The target is a type III secretion protein from Acetobacter: MTMPAALPPTVQMIQSMHSSHLQLRLPALRRETILRLQACTRLTGKLSDLFPSETFQQPPAAQTACEALASQTSHVIMQAGYRMSALTYWRELAKHVDKHSVTLIDSALGAELRLSAIRLGAQLAGHSPSPLTSPPTSTSPTEPQVLIRTLTDFAHSCLARWHMTLRAEYRPVARLKLPATNLPQAAAGHFDPVILYVAQEITGHV

The starting binder is a nanobody, numbered sequentially rather than by an antibody scheme: QVQLVESGGGLVQAGGSLRLSCAASGSLSDFPRTGWYRQAPGKQRELVAAINIMGQEEYADSVKGRFTLSRDNAKNTVYLQMNSLKPEDTAVYYCNVKDDRDYWGQGTQVTVSS

Predicted complex (target, then binder):
């Protein structure tokens, strides 16, 4: 079996970071041009010049699933945030059973995320100890649009918490995987178990 | 209520490129799903490309690798970059935003000559 060649760390970081960091530094370029440049291995040396040289220092080997998550692409990490949120709000997702609400939620989040979160959430709620805790608010949004916004905001709060709890060597790498805008208020620490659970699921790290 | 303003259609030779734009009222990052559909004469409206709130993208098989959807939240605009255009891409292109219901632009004609 032939092992694929590893990309150089600079190339890997440029190609896996959230594109908004490149956009911020190249404001005159169209977004589709940014995406094309980001994918181009030949130009990564020039793109890396937009950042301080220490940006691309590799952290030590990952020791936890949350650290292993930092090596994933920005797309995978953002999806992880939505999975953390959907698992936390699995009961609220399960309450929206009418065709209109299901169609809207699935258009926003994908049916796989909604259905798997309901199924897995119910299963995990019965575990001892459970990685799940009650959502940060006790409100039951009656409008599916409100639920979608609530899930989105909490996804970003979970990723902010994930970033905050990483060892100092991992925070710069992880920061570049999240949107360049200011991070929102981090989720409370009692959500660390669901954050860890999703990081383990995605990375396979024990 | 969402208002959609489209631009960028026109006539282009096969192999050429066009960039469609759709400016929306309100914040595009808050809409569940945003994208582009097209309708050729005598055919049903079909999905071309869409992006959901999670950033998952969907493309029609016939446009994969040639078309790129992007969203500029600062400008509240969604774009469709169309490269390597073929005569089969000739259609009216519609911007679509899904919120409490589907909202549609008026459409912009794209014509690809051989």

Every structure and binding outcome here is a computational prediction, not a laboratory measurement.

## Variant 1: T34→M

Binding-wise, the T34→M variant is predicted to be impaired. A small polar side chain in CDR1 becomes longer and greasier. Neither this variant nor the starting design can be placed reliably on the target, so contacts cannot explain the drop.

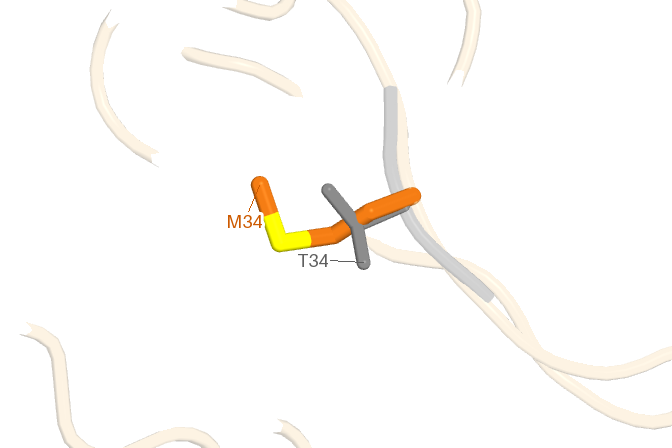
T34→M, with the old binder laid onto the new pose; old side chains are gray, new ones orange and target residues blue, though none is near enough to appear here. Only one of the repeated predictions is pictured each time, with dashes for its possible hydrogen bonds; the discussion ignores those that don't recur across predictions.

## Variant 2: N52→I

In the N52→I variant, the binder's predicted hold on the target is weaker. Isoleucine removes a side-chain amide that could make hydrogen bonds from CDR2, but the pose is too uncertain to identify a lost partner.

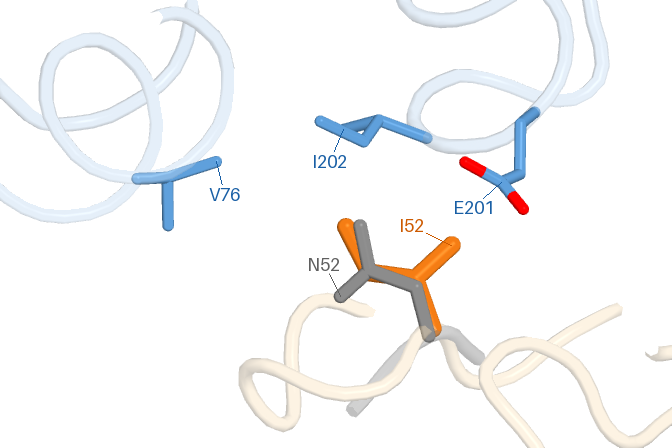
N52→I near target V76, E201 and I202, with the old binder laid onto the new pose.

## Variant 3: N52→K/M54→F/Q56→I/D100→L

With N52→K/M54→F/Q56→I/D100→L, the binder is expected to underperform the starting design. CDR2 gains a positive charge, an aromatic ring and a branched hydrocarbon, while CDR3 loses an acid. No dependable binding mode emerges, and no single substitution can be blamed.

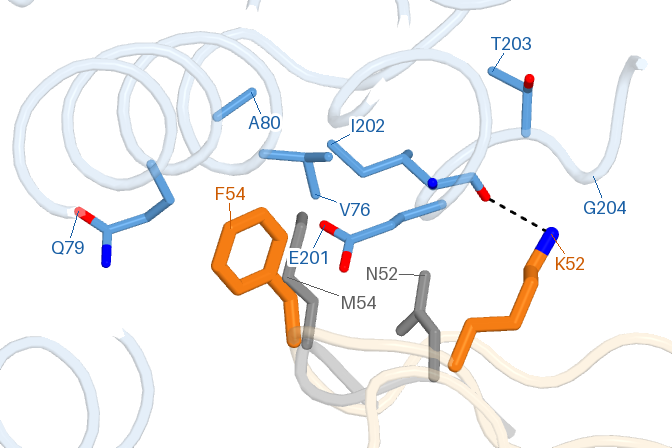
M54→F and N52→K near target V76, Q79 and E201, with the old binder overlaid on the new pose.

## Variant 4: D30→K/N52→P/M54→F/D99→E

The modeled interaction between the target and the D30→K/N52→P/M54→F/D99→E variant suffers. This set reverses a charge in CDR1, puts a rigid proline and an aromatic ring in CDR2, and lengthens an acid in CDR3. The binder's placement remains unresolved, as does the cause.

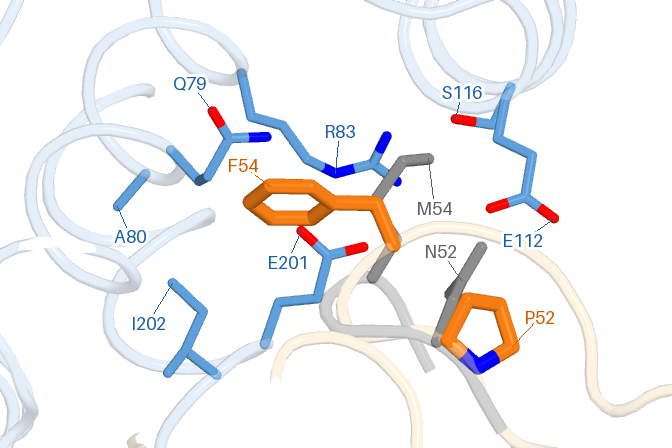
M54→F and N52→P near target Q79, R83 and E112, with the old binder overlaid on the new pose.

## Variant 5: P32→I/I53→Y/D99→F/D100→F

Relative to the starting design, P32→I/I53→Y/D99→F/D100→F is predicted to disfavor complex formation. All three loops gain hydrophobic or aromatic bulk, yet that extra surface does not settle the binder on a clear site.

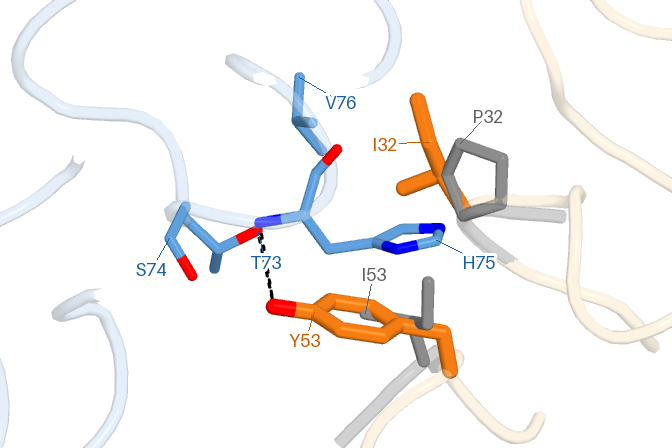
I53→Y and P32→I near target T73, S74, H75 and V76, with the old binder laid onto the new pose.

## Variant 6: P32→N/N52→F/I53→V/D100→E

Modeled next is P32→N/N52→F/I53→V/D100→E, which appears to impair binding. CDR1 loses its proline, CDR2 grows at one position and shrinks at the next, and a CDR3 acid lengthens. There are no trustworthy contacts to interpret.

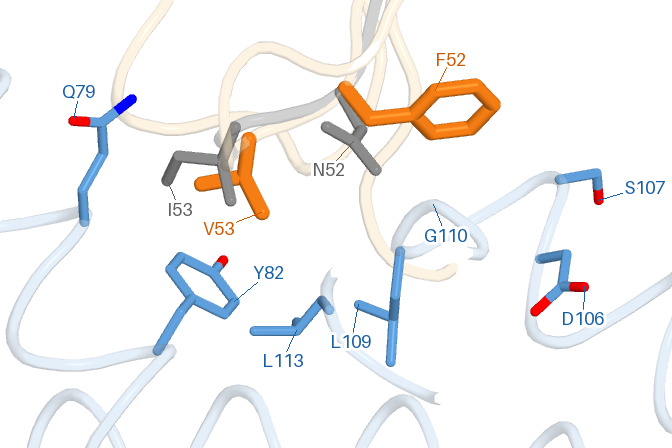
I53→V and N52→F near target Q79, Y82 and L109, with the old binder overlaid on the new pose.

## Variant 7: R33→K

Predicted binding is poorer for the R33→K variant. Lysine keeps the positive charge in CDR1 but lacks arginine's broad, flat guanidinium group. That suggests charge alone is not enough here, although the geometry is too uncertain to say why. The starting sequence remains the best design so far.

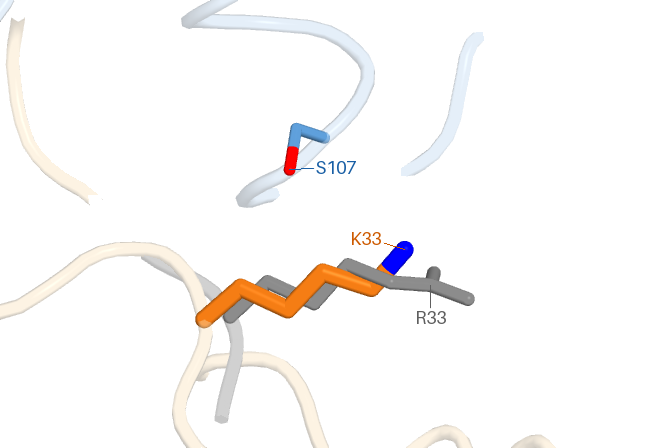
R33→K beside target S107.

## Variant 8: Q56→N

In the Q56→N variant, the binder's computed hold on the target is stronger. The nanobody now takes up a defined pose, in which N56 in CDR2 makes a hydrogen bond to target Q79.

Asparagine carries the same amide as glutamine on a chain one carbon shorter. The less flexible side chain may help settle a binder that is otherwise poorly anchored, though there is no reliable earlier pose for comparison. N56 is carried forward.

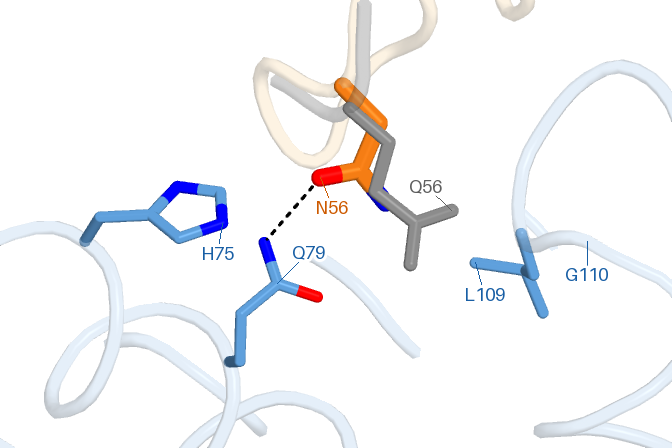
Q56→N among target H75, Q79, L109 and G110.

## Variant 9: P32→F

The predicted interaction between the target and the P32→F variant benefits greatly. Proline at this CDR1 position rests against target L104 and A108. Phenylalanine keeps those contacts and also reaches target Q145, I148 and R149, bridging two helical stretches. Nearby, the backbone of binder D30 gains a hydrogen bond to target R149.

The ring probably suits a surface formed by nonpolar side chains and the carbon stems of polar ones. Removing proline may also let the loop adjust. F32 joins N56 in the best design so far.

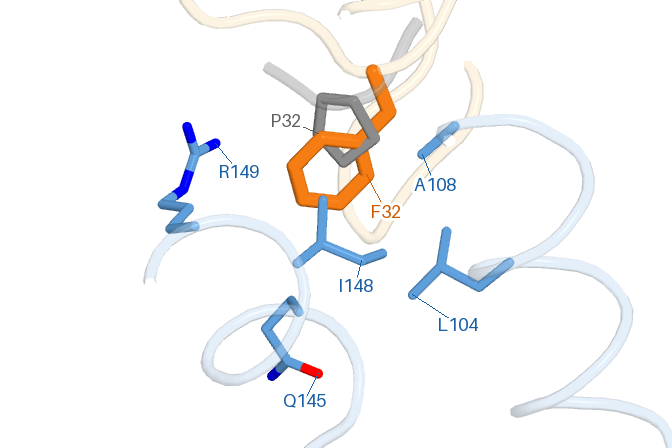
P32→F among target L104, A108, Q145, I148 and R149.

## Variant 10: S29→E/F32→P/R33→I/N56→Q

With S29→E/F32→P/R33→I/N56→Q, the binder is predicted to fall far short of the best design so far, and its pose becomes uncertain. Before the change, binder S29 has no lasting target contact, F32 bridges the helical stretches, R33 lies against target S107, and N56 hydrogen bonds to target H75 as well as Q79.

Undoing both earlier gains is a plausible cause, but the new acid at 29 and the loss of R33 could also contribute. The set is dropped.

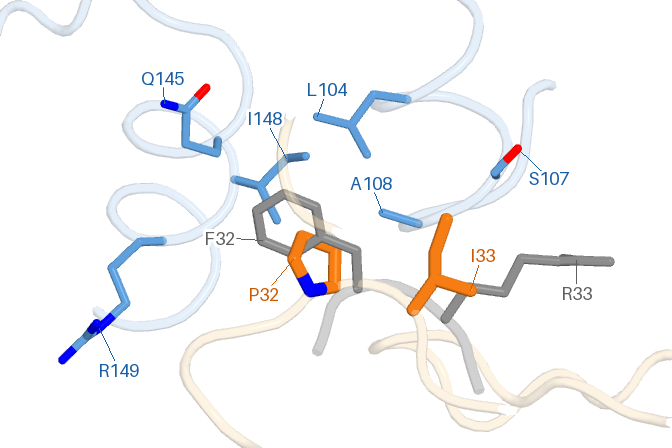
F32→P and R33→I with target L104, S107, A108 and R149.

## Variant 11: R33→A

Relative to the best design so far, R33→A seems to strongly disfavor complex formation in the model. Arginine leans on target S107, whereas alanine meets target A108 and the binder sits in a different pose.

Together with the lysine result, this suggests that arginine's reach and shape help set the binder's orientation, despite its modest direct contact. R33 stays.

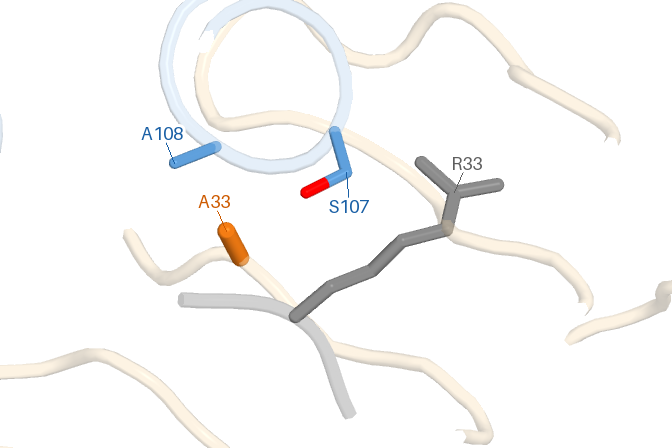
R33→A beside target S107 and A108.

## Variant 12: F32→W

When F32→W is modeled, it appears to impair binding severely. Phenylalanine nestles among target L104, A108, Q145, I148 and R149, but with tryptophan the binder no longer has a well-defined position.

The likely lesson is that this site has a limit on size or shape, accepting a single ring more readily than a fused pair. F32 stays.

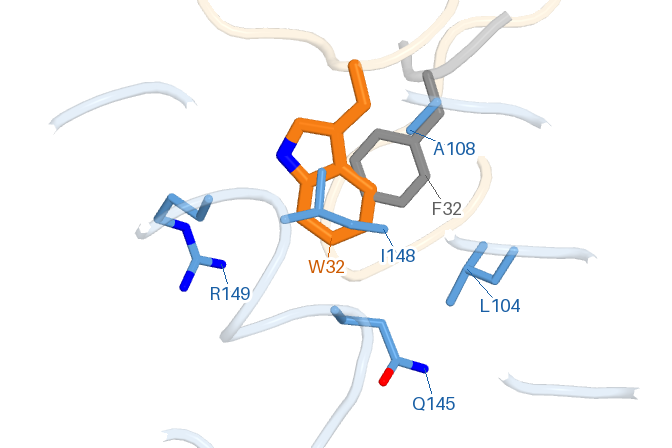
F32→W among target L104, A108, Q145, I148 and R149.

## Variant 13: I53→V

Binding-wise, the I53→V variant is computed to be worse. Either residue at this CDR2 position sits against target A108 and makes a backbone hydrogen bond to target Y82, so the contacts do not explain the difference. Valine is one carbon smaller and may fill the space less completely. I53 is retained.

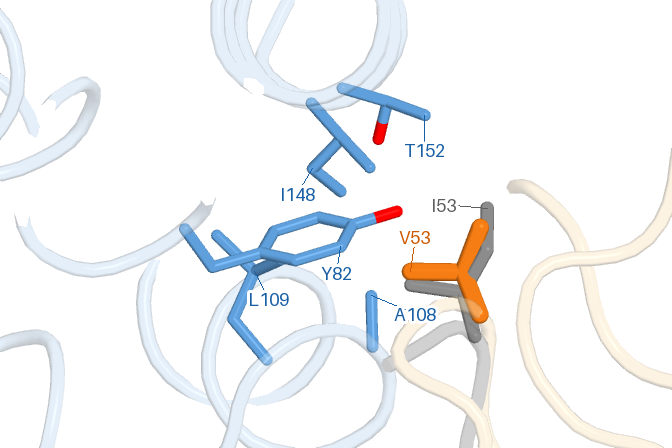
I53→V with target Y82, A108, L109, I148 and T152.

## Variant 14: K98→N

In the K98→N variant, the binder's grip is predicted to weaken. Lysine in CDR3 lies against target S107, while asparagine only grazes target L104. Lysine's long carbon stem may offer a packing surface that a short, polar amide cannot. The substitution is not kept.

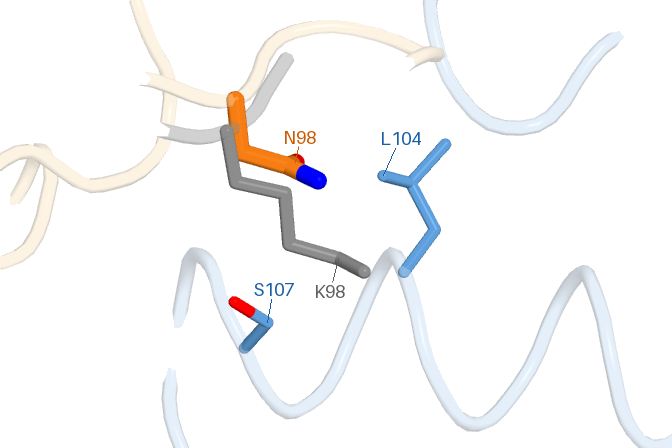
K98→N beside target L104 and S107.

## Variant 15: K98→L

With K98→L, the binder is expected to outperform the best design so far. Leucine trades lysine's contact with target S107 for packing against target L104, and the neighboring binder residue D99 gains a salt bridge to target R149.

Leucine is similar in shape to asparagine, so the contrast points to hydrophobic character as the useful property beside target L104. Removing lysine's charge may also free D99 to pair with the target, but asparagine removes that charge too, so this cannot be the whole story. L98 is carried forward with F32 and N56.

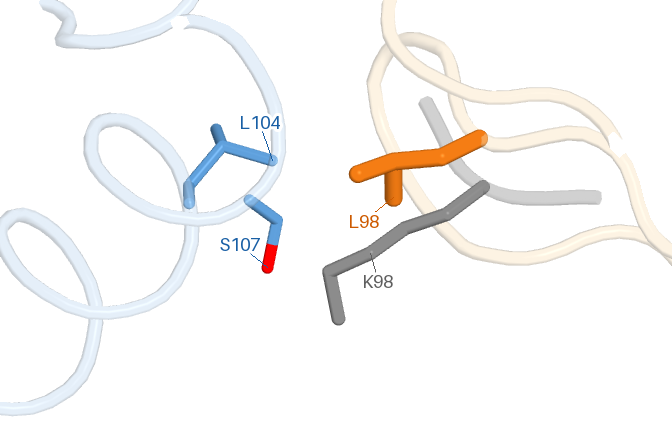
K98→L beside target L104 and S107.

## Variant 16: F31→H/N52→Y/N56→Y/D99→E

The computed interaction between the target and the F31→H/N52→Y/N56→Y/D99→E variant suffers badly, and the binder can no longer be placed with confidence. Beforehand, binder F31 only brushes target R149, while D99 forms the salt bridge to it. Binder N52 rests on target A108 and hydrogen bonds to its backbone, and N56 bonds to target H75 and Q79.

Bulky tyrosines in place of small amides could crowd CDR2 off the surface, and the longer acid could misalign the salt bridge. These effects cannot be separated, and none of the substitutions is kept.

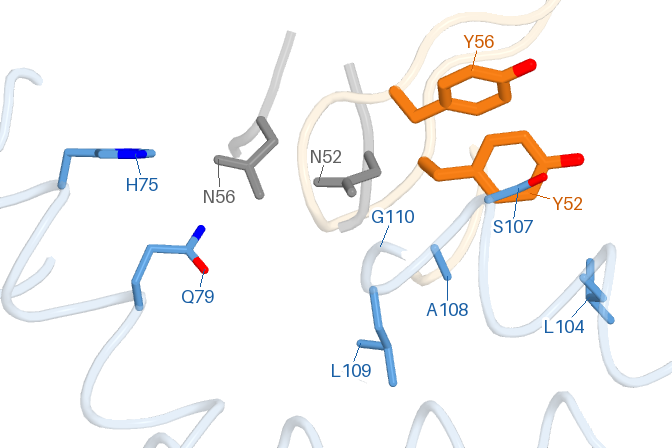
N52→Y and N56→Y with target H75, Q79, A108 and L109.

## Variant 17: M54→I

Relative to the best design so far, M54→I seems to leave predicted complex formation about the same. Methionine in CDR2 contacts target Y82, L109 and L113, and its backbone hydrogen bonds to target Q79. Isoleucine keeps Y82 and L109, loses L113, and touches Q79 without that bond. The backbone bond from binder I53 to target Y82 also disappears.

These losses cost little, perhaps because either hydrophobic side chain covers the core of the patch. M54 stays in the best design so far.

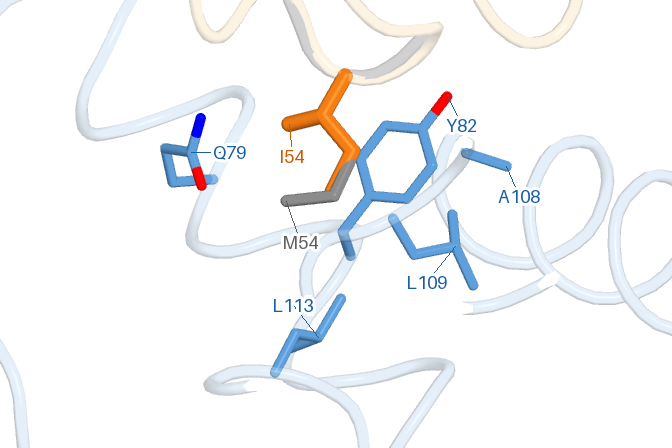
M54→I among target Q79, Y82, L109 and L113.

## Variant 18: D30→Q/M54→I/N56→Q/E57→L

The change modeled here is D30→Q/M54→I/N56→Q/E57→L, and it appears to enhance binding. In CDR1, Q30 keeps the backbone hydrogen bond to target R149 and adds one from its side chain. In CDR2, I54 retains the backbone bond to target Q79 and covers target Y82 and L109, though not L113.

Binder Q56 gives up asparagine's hydrogen bonds and only skims target Q79, L109 and G110, so those bonds seem dispensable in this setting. Position 57 has no persistent target contact as either glutamate or leucine. Meanwhile, binder I53 gains a backbone-to-backbone hydrogen bond with target A108, while losing its bond to target Y82 and its contact with target T152.

The new hydrogen bonds may outweigh the losses, and removing two negative charges could matter too. M54→I is about neutral alone, but none of the others is isolated, so the credit belongs to the set. All four are kept.

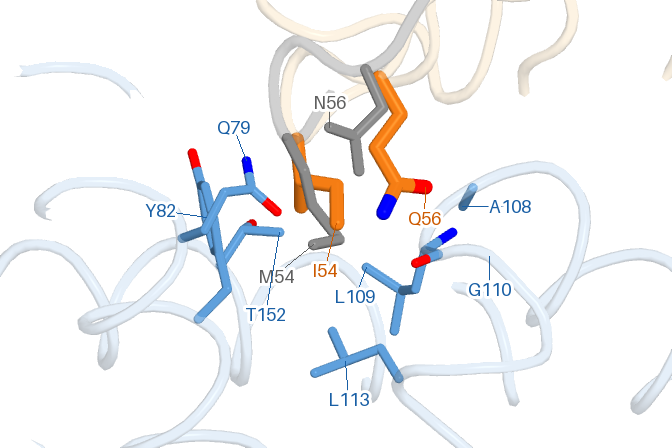
M54→I and N56→Q with target Q79, Y82, A108, L109 and G110.

## What this target wants from a binder

Variant 18 is the best design overall: QVQLVESGGGLVQAGGSLRLSCAASGSLSQFFRTGWYRQAPGKQRELVAAINIIGQLEYADSVKGRFTLSRDNAKNTVYLQMNSLKPEDTAVYYCNVLDDRDYWGQGTQVTVSS

It differs from the start by D30→Q/P32→F/M54→I/E57→L/K98→L, with position 56 back at glutamine. It is predicted to bind far better than the starting nanobody, through a confidently modeled interface.

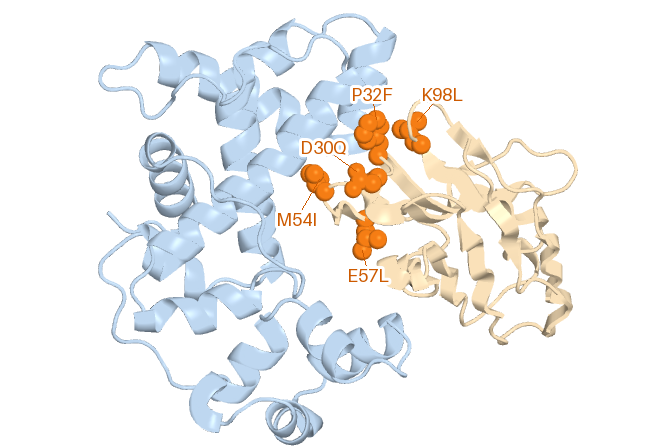
The whole final complex, with the target pale blue, the binder pale orange and side chains that differ from the start as orange spheres.

The predictions favor well-fitted hydrophobic side chains on a mostly helical site. The clearest is phenylalanine at binder position 32, spanning from target L104 and A108 to Q145, I148 and R149. Leucine at 98 adds packing on target L104, isoleucine at 53 suits target A108, and either methionine or isoleucine at 54 covers target Y82 and L109. Arginine is preferred at 33, against target S107.

Polar contacts surround that core in the favored model. Binder Q30 and D99 engage target R149, N52 and the backbone of I53 bond to the backbone of target A108, and the backbone of I54 bonds to target Q79. Asparagine at 56 helps early but is not required in the final combination. The framework also takes part, though no variant tests it: R19 forms a salt bridge with target E32 while lying against the like-charged target R30, and S70 touches target R31 and hydrogen bonds to E32.

The predictions argue against tryptophan or proline at binder position 32, lysine or alanine at 33, valine at 53 and asparagine at 98. Methionine at 34 and isoleucine at 52 fare worse in the starting background, and every combination that replaces N52 also loses ground. Above all, they favor nonpolar side chains sized to their patch of the target over bulk added across the loops.